# Side-chain substitutions in a minibinder against a bacterial pyrophosphokinase

The starting design is an 89-residue minibinder, modelled with its first strand and first helix lying against the target, 2-amino-4-hydroxy-6-hydroxymethyldihydropteridine pyrophosphokinase from a Planctomycetota bacterium.

Target sequence: MKIAYIALGSNVGDRGLILRRAIDLLRRRDGIVLRRVSALLETTPVGGPAHQRNYLNGAVEVETTLAPAELLSAMMEIEATLGRDRQAEQRWGPRTCDLDLLLMDDVIMETAELTLPHPRLHLRRFVLEPLAMIAPQAQHPVRFQTVAEILAELKD

Starting binder sequence: GGEVEVELRRETRRNPIRIRLKIGRESVEVPIPMRKPLSKKHKRAMRKLSKELVRAMRRHRKAGASPKSRRELLRVLRKMAKVLRKAAR

The predicted pose of the binder on its target:
């Protein structure tokens, strides 16, 4: 079993409902045990088109038997499911949920599909803040720093 | 081909640092029964080596797992193991 950290974000539709559904789908996925869920934070968009809605961002800690590529695949299926909810029965427009695999114990991985640790984790306050709520002592295996230490060094 | 997975596994409750290195089909496990966190000096050395490791992993993937890129990858891993063994003394 490995401990993994996943960032969540949404800036369209009912952001809170979308993120709660994403968390529920993670909880129900075979091979995943949901351990901790951060508070959701409203953040201003980083980059992209002007006049975007603010994001709701959060982080979760999961325990998993899935390999890194398998966990990524499960996350992509959840994203696709939430995109398809707008087509099936939901009253809202397109739904976007971003799930990013941040850390998976001390795995360092470079494949075509997956880079671990997430290559921009240490640059993103909107990821580090919710992650620090649930796992301030989690280690970044390339930087040899805790999440809390990285957040404290982050420039605005 | 040429994909590499390296796991610097930390066993949280019994062994604060336990390093497992898996490169393609080869696996090297370096159990380091550390009773304390790494010193600032050793953390700094490991940060530098971890950045070198990431670069070596990327080159190995791009090079299609060439013997030269594999030797570079293993050289970095040996340096990391040496630092961790010194830190464990």
């Amino acid at each position: 079993m490995k401990i993994a950290y996943i960032a969540l974000g949404s800036n369209v539709g009912d952001r809170g409902l979308i993120l709660r559904r994403a968390i529920d789908l993670l909880r129900r996925r075979d091979g995943i045990v949901l351990r901790r869920v951060s508070a959701l934070l409203e953040t201003t968009p980083v980059g992209g088109p002007a006049h975007q809605r603010n994001y709701l961002n959060g982080a979760v800690e999961v325990e998993t038997t899935l390999a890194p590529a398998e966990l990524l695949s499960a996350m992509m299926e959840i994203e696709a499911t939430l995109g398809r909810d707008r087509q099936a029965e939901q009253r809202w427009g397109p739904r976007t949920c971003d799930l990013d695999l941040l850390l998976m114990d001390d795995v360092i991985m470079e494949t075509a599909e997956l880079t671990l640790p997430h290559p921009r984790l240490h640059l993103r306050r909107f990821v580090l803040e919710p992650l620090a709520m649930i796992a301030p002592q989690a280690q970044h295996p390339v930087r040899f720093q805790t999440v809390a230490e990285i957040l404290a060094e982050l420039k605005d | 081909g040429g994909e590499v997975e390296v796991e610097l596994r930390r066993e949280t409750r019994r062994n604060p640092i336990r390093i497992r290195l898996k490169i393609g089909r080869e696996s090297v496990e370096v159990p380091i029964p550390m009773r304390k966190p790494l010193s600032k000096k050793h953390k700094r050395a490991m940060r530098k080596l971890s950045k070198e490791l990431v670069r070596a992993m990327r080159r190995h993937r791009k090079a299609g797992a060439s013997p030269k890129s594999r030797r570079e990858l293993l050289r970095v891993l040996r340096k990391m193991a040496k630092v961790l063994r010194k830190a464990a003394r």

The binder's first strand pairs with the target through backbone hydrogen bonds, from binder Val6 to target Ile108 and from binder Leu8 to target Asp106. The binder's Leu8, Leu38 and Met46 gather around Phe144, on a target loop. Along the helix, binder Ser50 and Val54 meet target Val142, binder Met57 lies across the target's strand, and binder Arg58 and Arg61 form salt bridges with target Glu110.

All structures and effects on binding described here are computed predictions, not measurements. Each mutant is made from the best design so far, called the incumbent, and is compared with it.

## E3K

Carrying E3K, the binder is predicted to be essentially unchanged in binding. Glu3, in a binder loop, rests against target Thr111 and lies near the like charge of target Glu113. Lysine keeps the threonine contact and turns the repulsion into a salt bridge, while binder Arg47 loses contact with target Gln145. The new ion pair may be worth little because water competes for charges on a flexible loop. The starting design remains the incumbent.

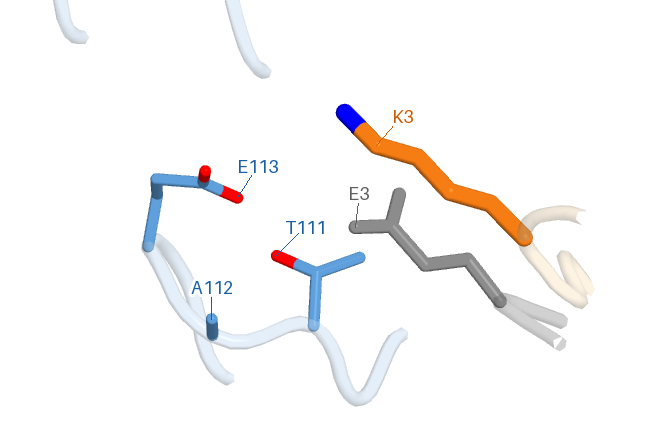
E3K beside target Thr111, Ala112 and Glu113, with the old side chain in gray, the new one in orange and the target's residues in blue. The close-ups each come from a single predicted structure, whose polar contacts are dashed; the discussion ignores those that don't recur across predictions.

## E7Q/R10K/L38V

The binder is altered by E7Q/R10K/L38V, and its predicted grip on the target loosens. In the incumbent's first strand, Glu7 forms a salt bridge with target Lys2, and Arg10 makes a backbone hydrogen bond to target Asp106. Binder Leu38 reaches from a loop to target Phe144.

The mutant cannot be placed reliably, so its contacts are unknown. Glutamine lacks the charge for a salt bridge and valine has less reach than leucine, but no single substitution can be blamed. None is kept.

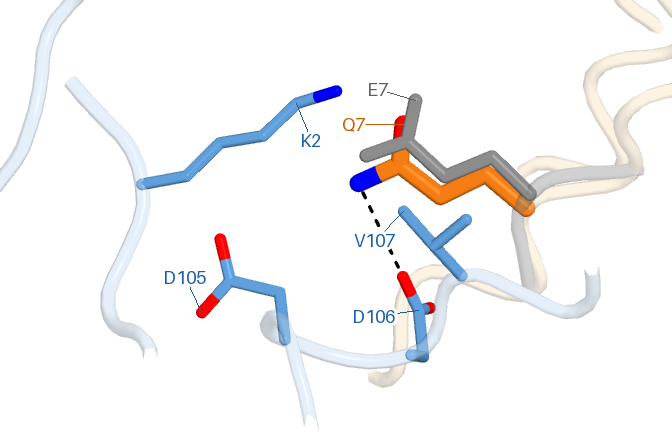
E7Q with target Lys2, Asp105, Asp106 and Val107.

## L8V

With L8V, modelled binding is about the same. Binder Leu8 pairs its backbone with target Asp106 and lays its side chain against target Phe144, whereas the shorter valine only grazes Asp106. The contacts do not explain why giving up these interactions costs so little. The incumbent keeps its leucine.

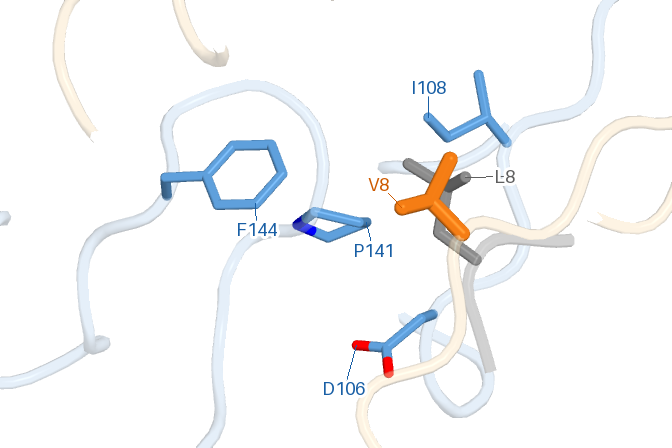
L8V among target Asp106, Ile108, Pro141 and Phe144.

## R9Q/R10P

Introducing R9Q/R10P is expected to lower binding to the target. Both positions lie in the binder's first strand, where Arg9 brushes target Asp106 and Arg10 makes a backbone hydrogen bond to it. No dependable arrangement emerges for the mutant complex. Proline lacks an amide hydrogen and restricts the backbone, so a disturbed strand is a plausible cause, although the glutamine may contribute. The pair is discarded.

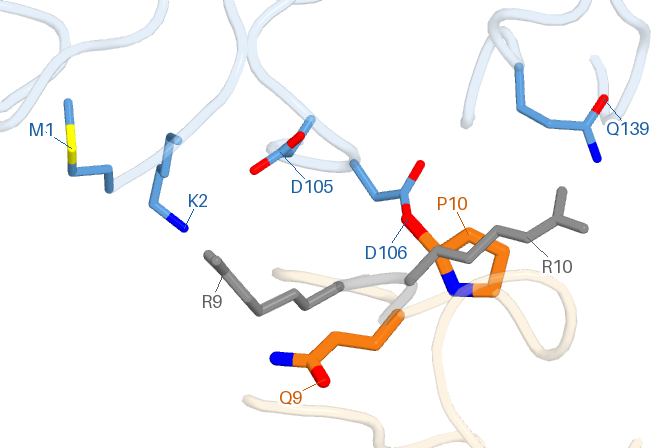
R9Q and R10P near target Met1, Lys2, Asp105, Asp106 and Gln139.

## E3T

Carrying E3T, the binder is predicted to bind about as well as the incumbent. Threonine preserves the binder loop's contact with target Thr111 and removes the negative charge near target Glu113. Elsewhere, binder Arg10 loses its hydrogen bond to target Asp106. Since neither reversing nor removing the charge helps, the repulsion at position 3 seems unimportant. The glutamate stays.

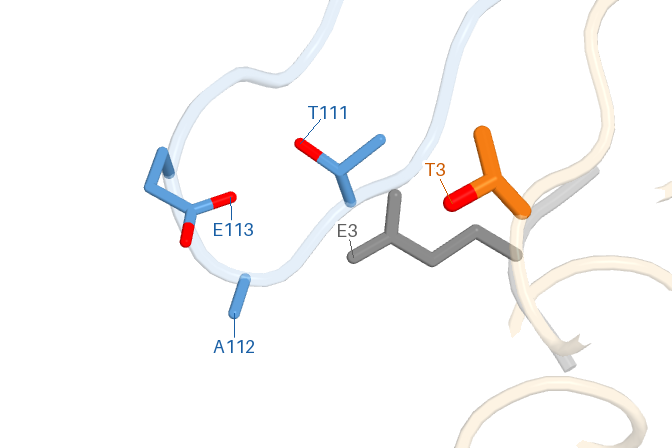
E3T alongside target Thr111, Ala112 and Glu113.

## E7R/S50G

When the binder is altered by E7R/S50G, its computed grip tightens. Binder Glu7 pairs with target Lys2 but also sits near the acidic target Asp105. Arginine accepts a like charge near Lys2 in exchange for a salt bridge with target Asp106, and still lies against target Val107. In the binder's helix, glycine gives up most of the contact between Ser50 and target Val142.

Backbone hydrogen bonds to target Asp106 shift, appearing at binder Leu8 and Arg9 and disappearing at Arg10. Binder Arg47 loses its hydrogen bond to target Arg143 and its contact with target Gln145. A positive side chain probably suits the target's adjacent aspartates, though the two substitutions are not tested apart. Both enter the new incumbent.

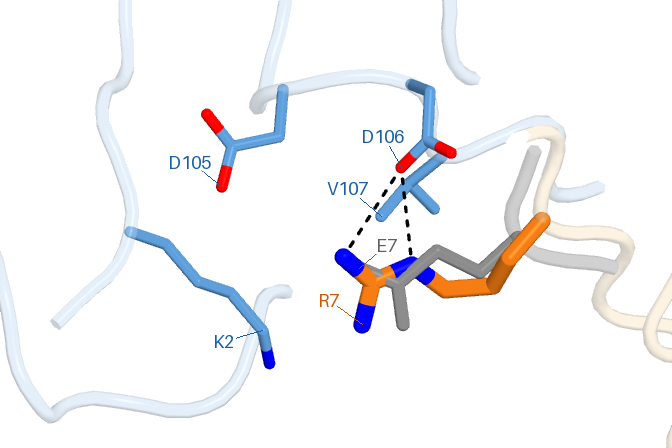
E7R with target Lys2, Asp105, Asp106 and Val107.

## L8I/R47W/G64K

With L8I/R47W/G64K, predicted binding improves greatly. Arg47, on the binder's helix, has a salt bridge with target Glu153 in the incumbent, but presses against the similarly charged target Arg143. Tryptophan trades both charge interactions for a broad ring that contacts target His122, Val142 and Arg143. Aromatic rings generally make good partners for arginine and histidine.

Binder Ile8, a residue type that favors strands, retains leucine's contacts with target Ile108 and Phe144, though not its hydrogen bond to target Asp106. Binder loop position 64 makes no lasting contact before or after. Elsewhere, binder Val6 gains packing against target Ile108, and binder Lys43 settles against target Phe144 and hydrogen bonds to its backbone. Binder Glu5 and Val54 lose touch with target Met109 and Val142, respectively.

The tryptophan offers the most visible explanation, but its share cannot be isolated. This mutant becomes the incumbent.

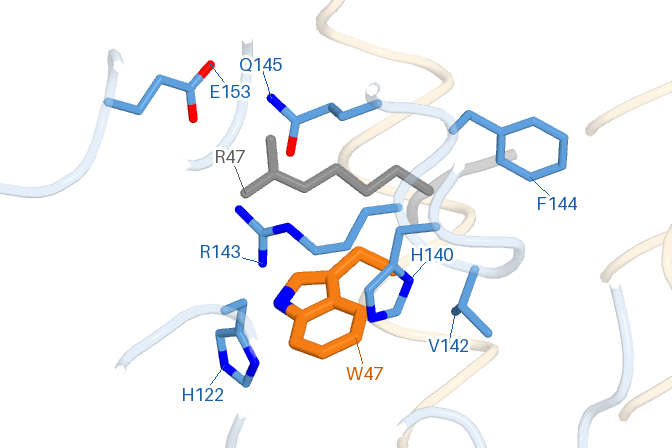
R47W amid target His122, His140, Val142, Arg143, Phe144, Gln145 and Glu153.

## E3I/E5A/L84I

Introducing E3I/E5A/L84I is predicted to lower binding sharply. Binder Glu5, in the first strand, lies against target Val107, whereas alanine only skims target Ile108 and Met109. The isoleucines at binder position 3 and at position 84, in the second helix, lose what faint contact their predecessors have. Binder Val6 also loses its packing against target Ile108, and binder Arg7 loses the salt bridge it makes with target Asp105 in the incumbent. Together these changes suggest a poorly seated strand. The incumbent stands.

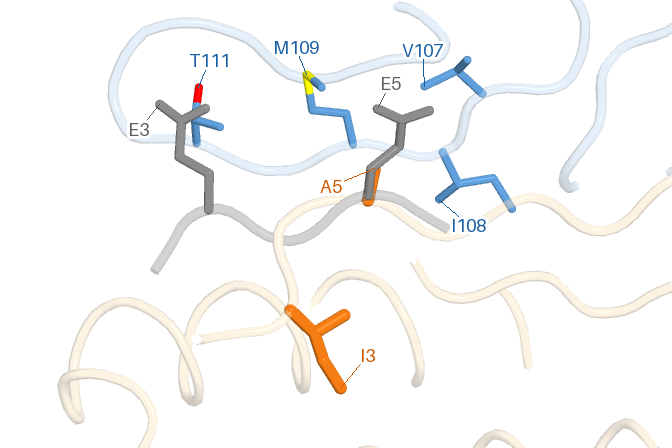
E3I and E5A opposite target Val107, Ile108, Met109 and Thr111.

## V6I/I8V/L84W

Carrying V6I/I8V/L84W, the binder is severely impaired in modelled binding. The incumbent's strand residues Val6 and Ile8 both touch target Ile108, while its Ile8 and, marginally, Leu84 meet target Phe144. The mutant's position on the target is too uncertain to read. Valine at position 8 is tolerated in the starting design, so the added bulk at positions 6 and 84 is suspect, although that tolerance may not carry over to this incumbent. All three are dropped.

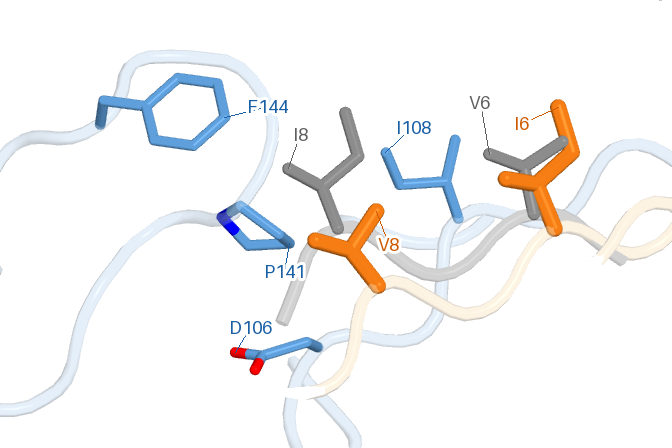
V6I and I8V with target Asp106, Ile108, Pro141 and Phe144.

## E3R/K43E/R58M

The binder is altered by E3R/K43E/R58M, and its predicted hold becomes far weaker. In the incumbent's helix, Lys43 contacts target Phe144 and bonds to its backbone, while Arg58 pairs with target Glu110. Binder Glu3 scarcely reaches the target.

Without a trustworthy model of the mutant complex, the explanation rests on chemistry. Methionine cannot form the salt bridge, and glutamate at position 43 may be repelled by nearby target Glu149. These seem likelier causes than the change at position 3, which earlier accepts lysine. The mutant is set aside.

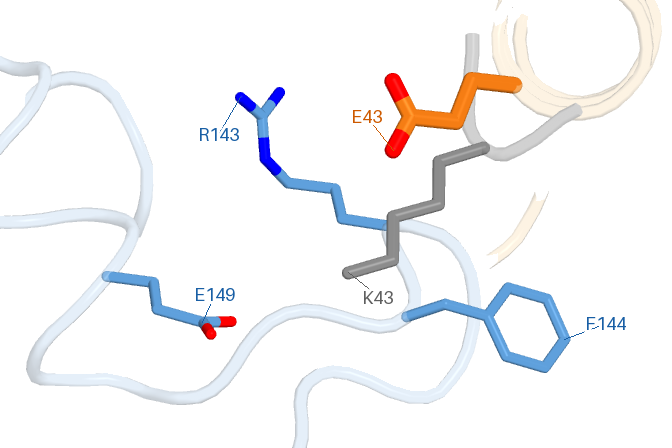
K43E, with the mutant laid onto the incumbent's pose, near target Arg143, Phe144 and Glu149.

## I8L/L38F

With I8L/L38F, computed binding suffers heavily. Binder strand position 8 still touches target Ile108 and Phe144, and binder loop position 38 still touches Phe144, so the contacts do not account for the loss. Leucine at position 8 is present in earlier incumbents, and the new phenylalanine may crowd the target's ring, but the isoleucine could also have value of its own. The incumbent keeps Ile8 and Leu38.

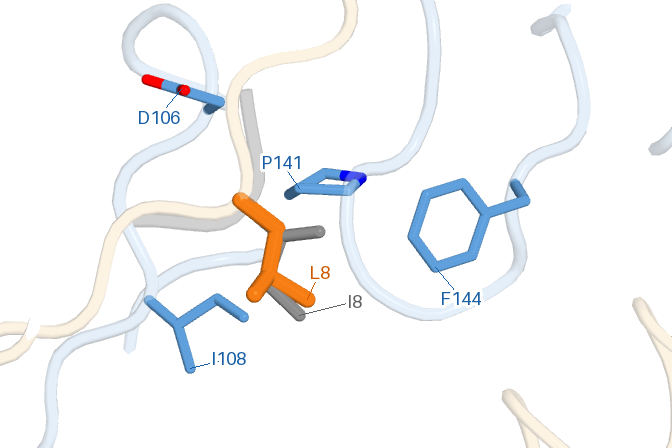
I8L among target Asp106, Ile108, Pro141 and Phe144.

## L53Q

Introducing L53Q is expected to reduce binding greatly. Leu53, on the binder's first helix, rests against target Ile108, and with glutamine there the binder finds no well-defined seat. This single substitution allows a clear attribution. The likely reason is that a polar amide, although similar in size to leucine, is costly to bury against a hydrocarbon side chain that offers no hydrogen bonds. Leucine is retained.

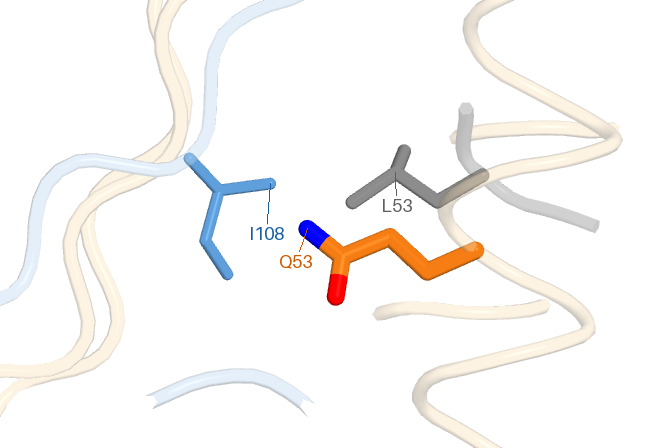
L53Q next to target Ile108.

## V6I/R9L

Carrying V6I/R9L, the binder is predicted to bind far less well than the incumbent. In the binder's strand, Ile6 preserves valine's backbone pairing and side-chain contact with target Ile108. Binder Arg9 lies against target Asp106, which leucine hardly reaches. Binder Lys43 gains a salt bridge with target Glu149, while binder Val54 loses contact with target Glu110.

Removing a positive charge beside the target's aspartates may hurt. So may the extra methyl group of V6I, common to two strongly impaired mutants but never tested alone. Neither substitution is kept.

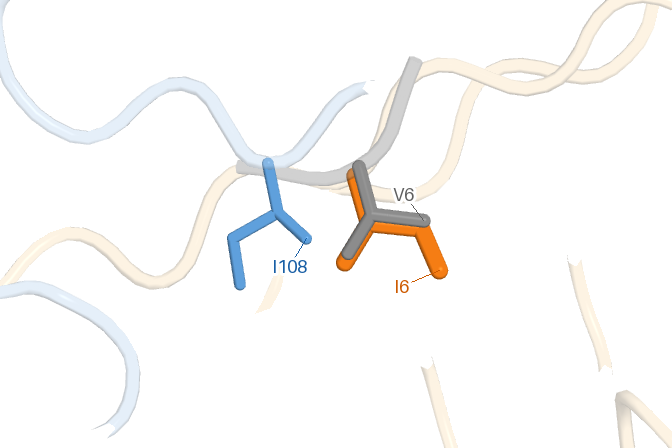
V6I against target Ile108.

## E3L/I8Y/V54Y

When the binder is altered by E3L/I8Y/V54Y, its modelled grip loosens. Binder Leu3 gains a firmer contact with target Met109. On the binder's helix, Val54 touches target Glu110, whereas tyrosine also reaches target Ile108, Thr115 and Val142 and hydrogen bonds to the backbone of target Leu116.

Binder Tyr8 keeps the contact with target Phe144 and makes a backbone hydrogen bond to target Asp106, but leaves target Ile108. Binder Lys43 gains a salt bridge with target Glu149 as binder Arg7 loses its bridge with target Asp105. The large rings may disturb the fit enough to outweigh the added contacts. The incumbent is unchanged.

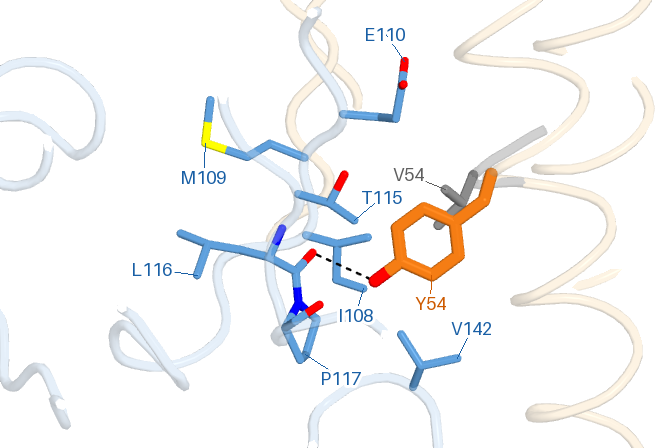
V54Y with target Ile108, Met109, Glu110, Thr115, Leu116, Pro117 and Val142.

## M46A

With M46A, predicted binding suffers badly. Met46 extends from the binder's first helix to target Phe144. Alanine still touches that ring, binder Leu84 now joins it, and binder Lys43 gains a salt bridge with target Glu149. These additions do not compensate, probably because a methyl group covers much less nonpolar surface than methionine's long, adaptable side chain. Methionine stays.

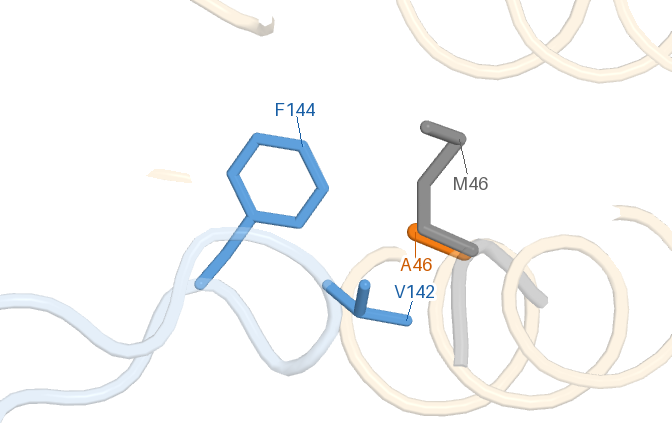
M46A beside target Val142 and Phe144.

## P16L

Introducing P16L is predicted to raise binding greatly. Position 16 lies in the binder's second strand, and neither residue makes sustained contact with the target, so direct contacts do not explain the gain. Replacing proline restores a backbone amide hydrogen and may let the sheet form more regularly, supporting the residues that do face the target. This mutant becomes the incumbent.

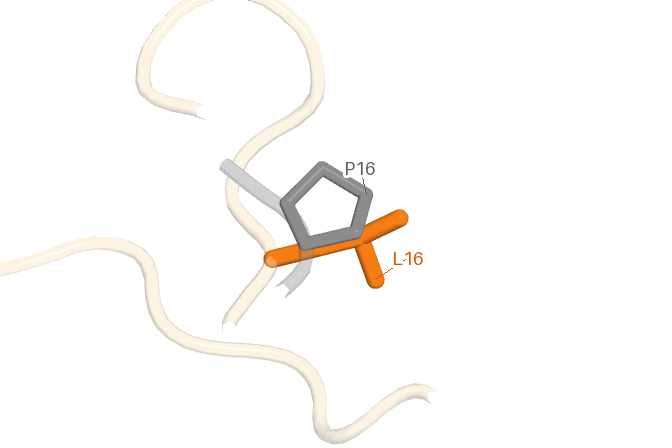
P16L, with no target residue close enough to be drawn.

## The final design and what the target favors

The best design overall carries E7R/L8I/P16L/R47W/S50G/G64K. Its interface is modelled with confidence, and it is predicted to bind far better than the starting design.

Final binder sequence: GGEVEVRIRRETRRNLIRIRLKIGRESVEVPIPMRKPLSKKHKRAMWKLGKELVRAMRRHRKAKASPKSRRELLRVLRKMAKVLRKAAR

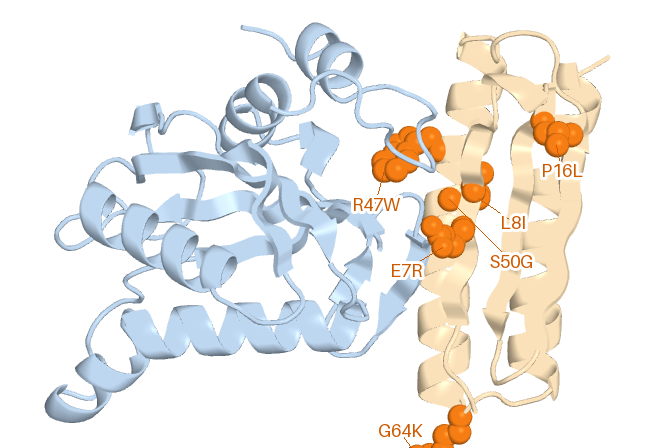
The whole final complex, with the target in pale blue, the binder in pale orange and the side chains that differ from the start as orange spheres.

The predictions favor a binder that pairs its first strand, through positions 6 and 8, with the backbone of target Ile108 and Asp106. Valine and isoleucine fill these positions in the best design. Binder Glu5 and Arg7 lie against target Val107, and binder Arg7 and Arg9 bring positive charge to the acidic patch at target Asp105 and Asp106.

They also favor well-fitted nonpolar cover for target Ile108 and Phe144. Binder Val6, Ile8, Leu53 and Met57 serve the former, while binder Ile8, Ile17, Leu38, Lys43 and Met46 surround the latter. Single substitutions give the clearest support for substantial hydrophobic side chains at positions 46 and 53. On less direct evidence, the binder's helix is best served by tryptophan at position 47, facing target His122, Val142 and Arg143, and by arginines at positions 58 and 61, facing target Glu110.

The predictions argue against proline in the binder's strands, a polar residue at position 53 and a very small one at position 46. More tentatively, they disfavor extra bulk at positions 6, 8, 38, 54 and 84, and loss of positive charge at positions 9, 43 and 58. Adjusting the charge at position 3 brings no predicted benefit.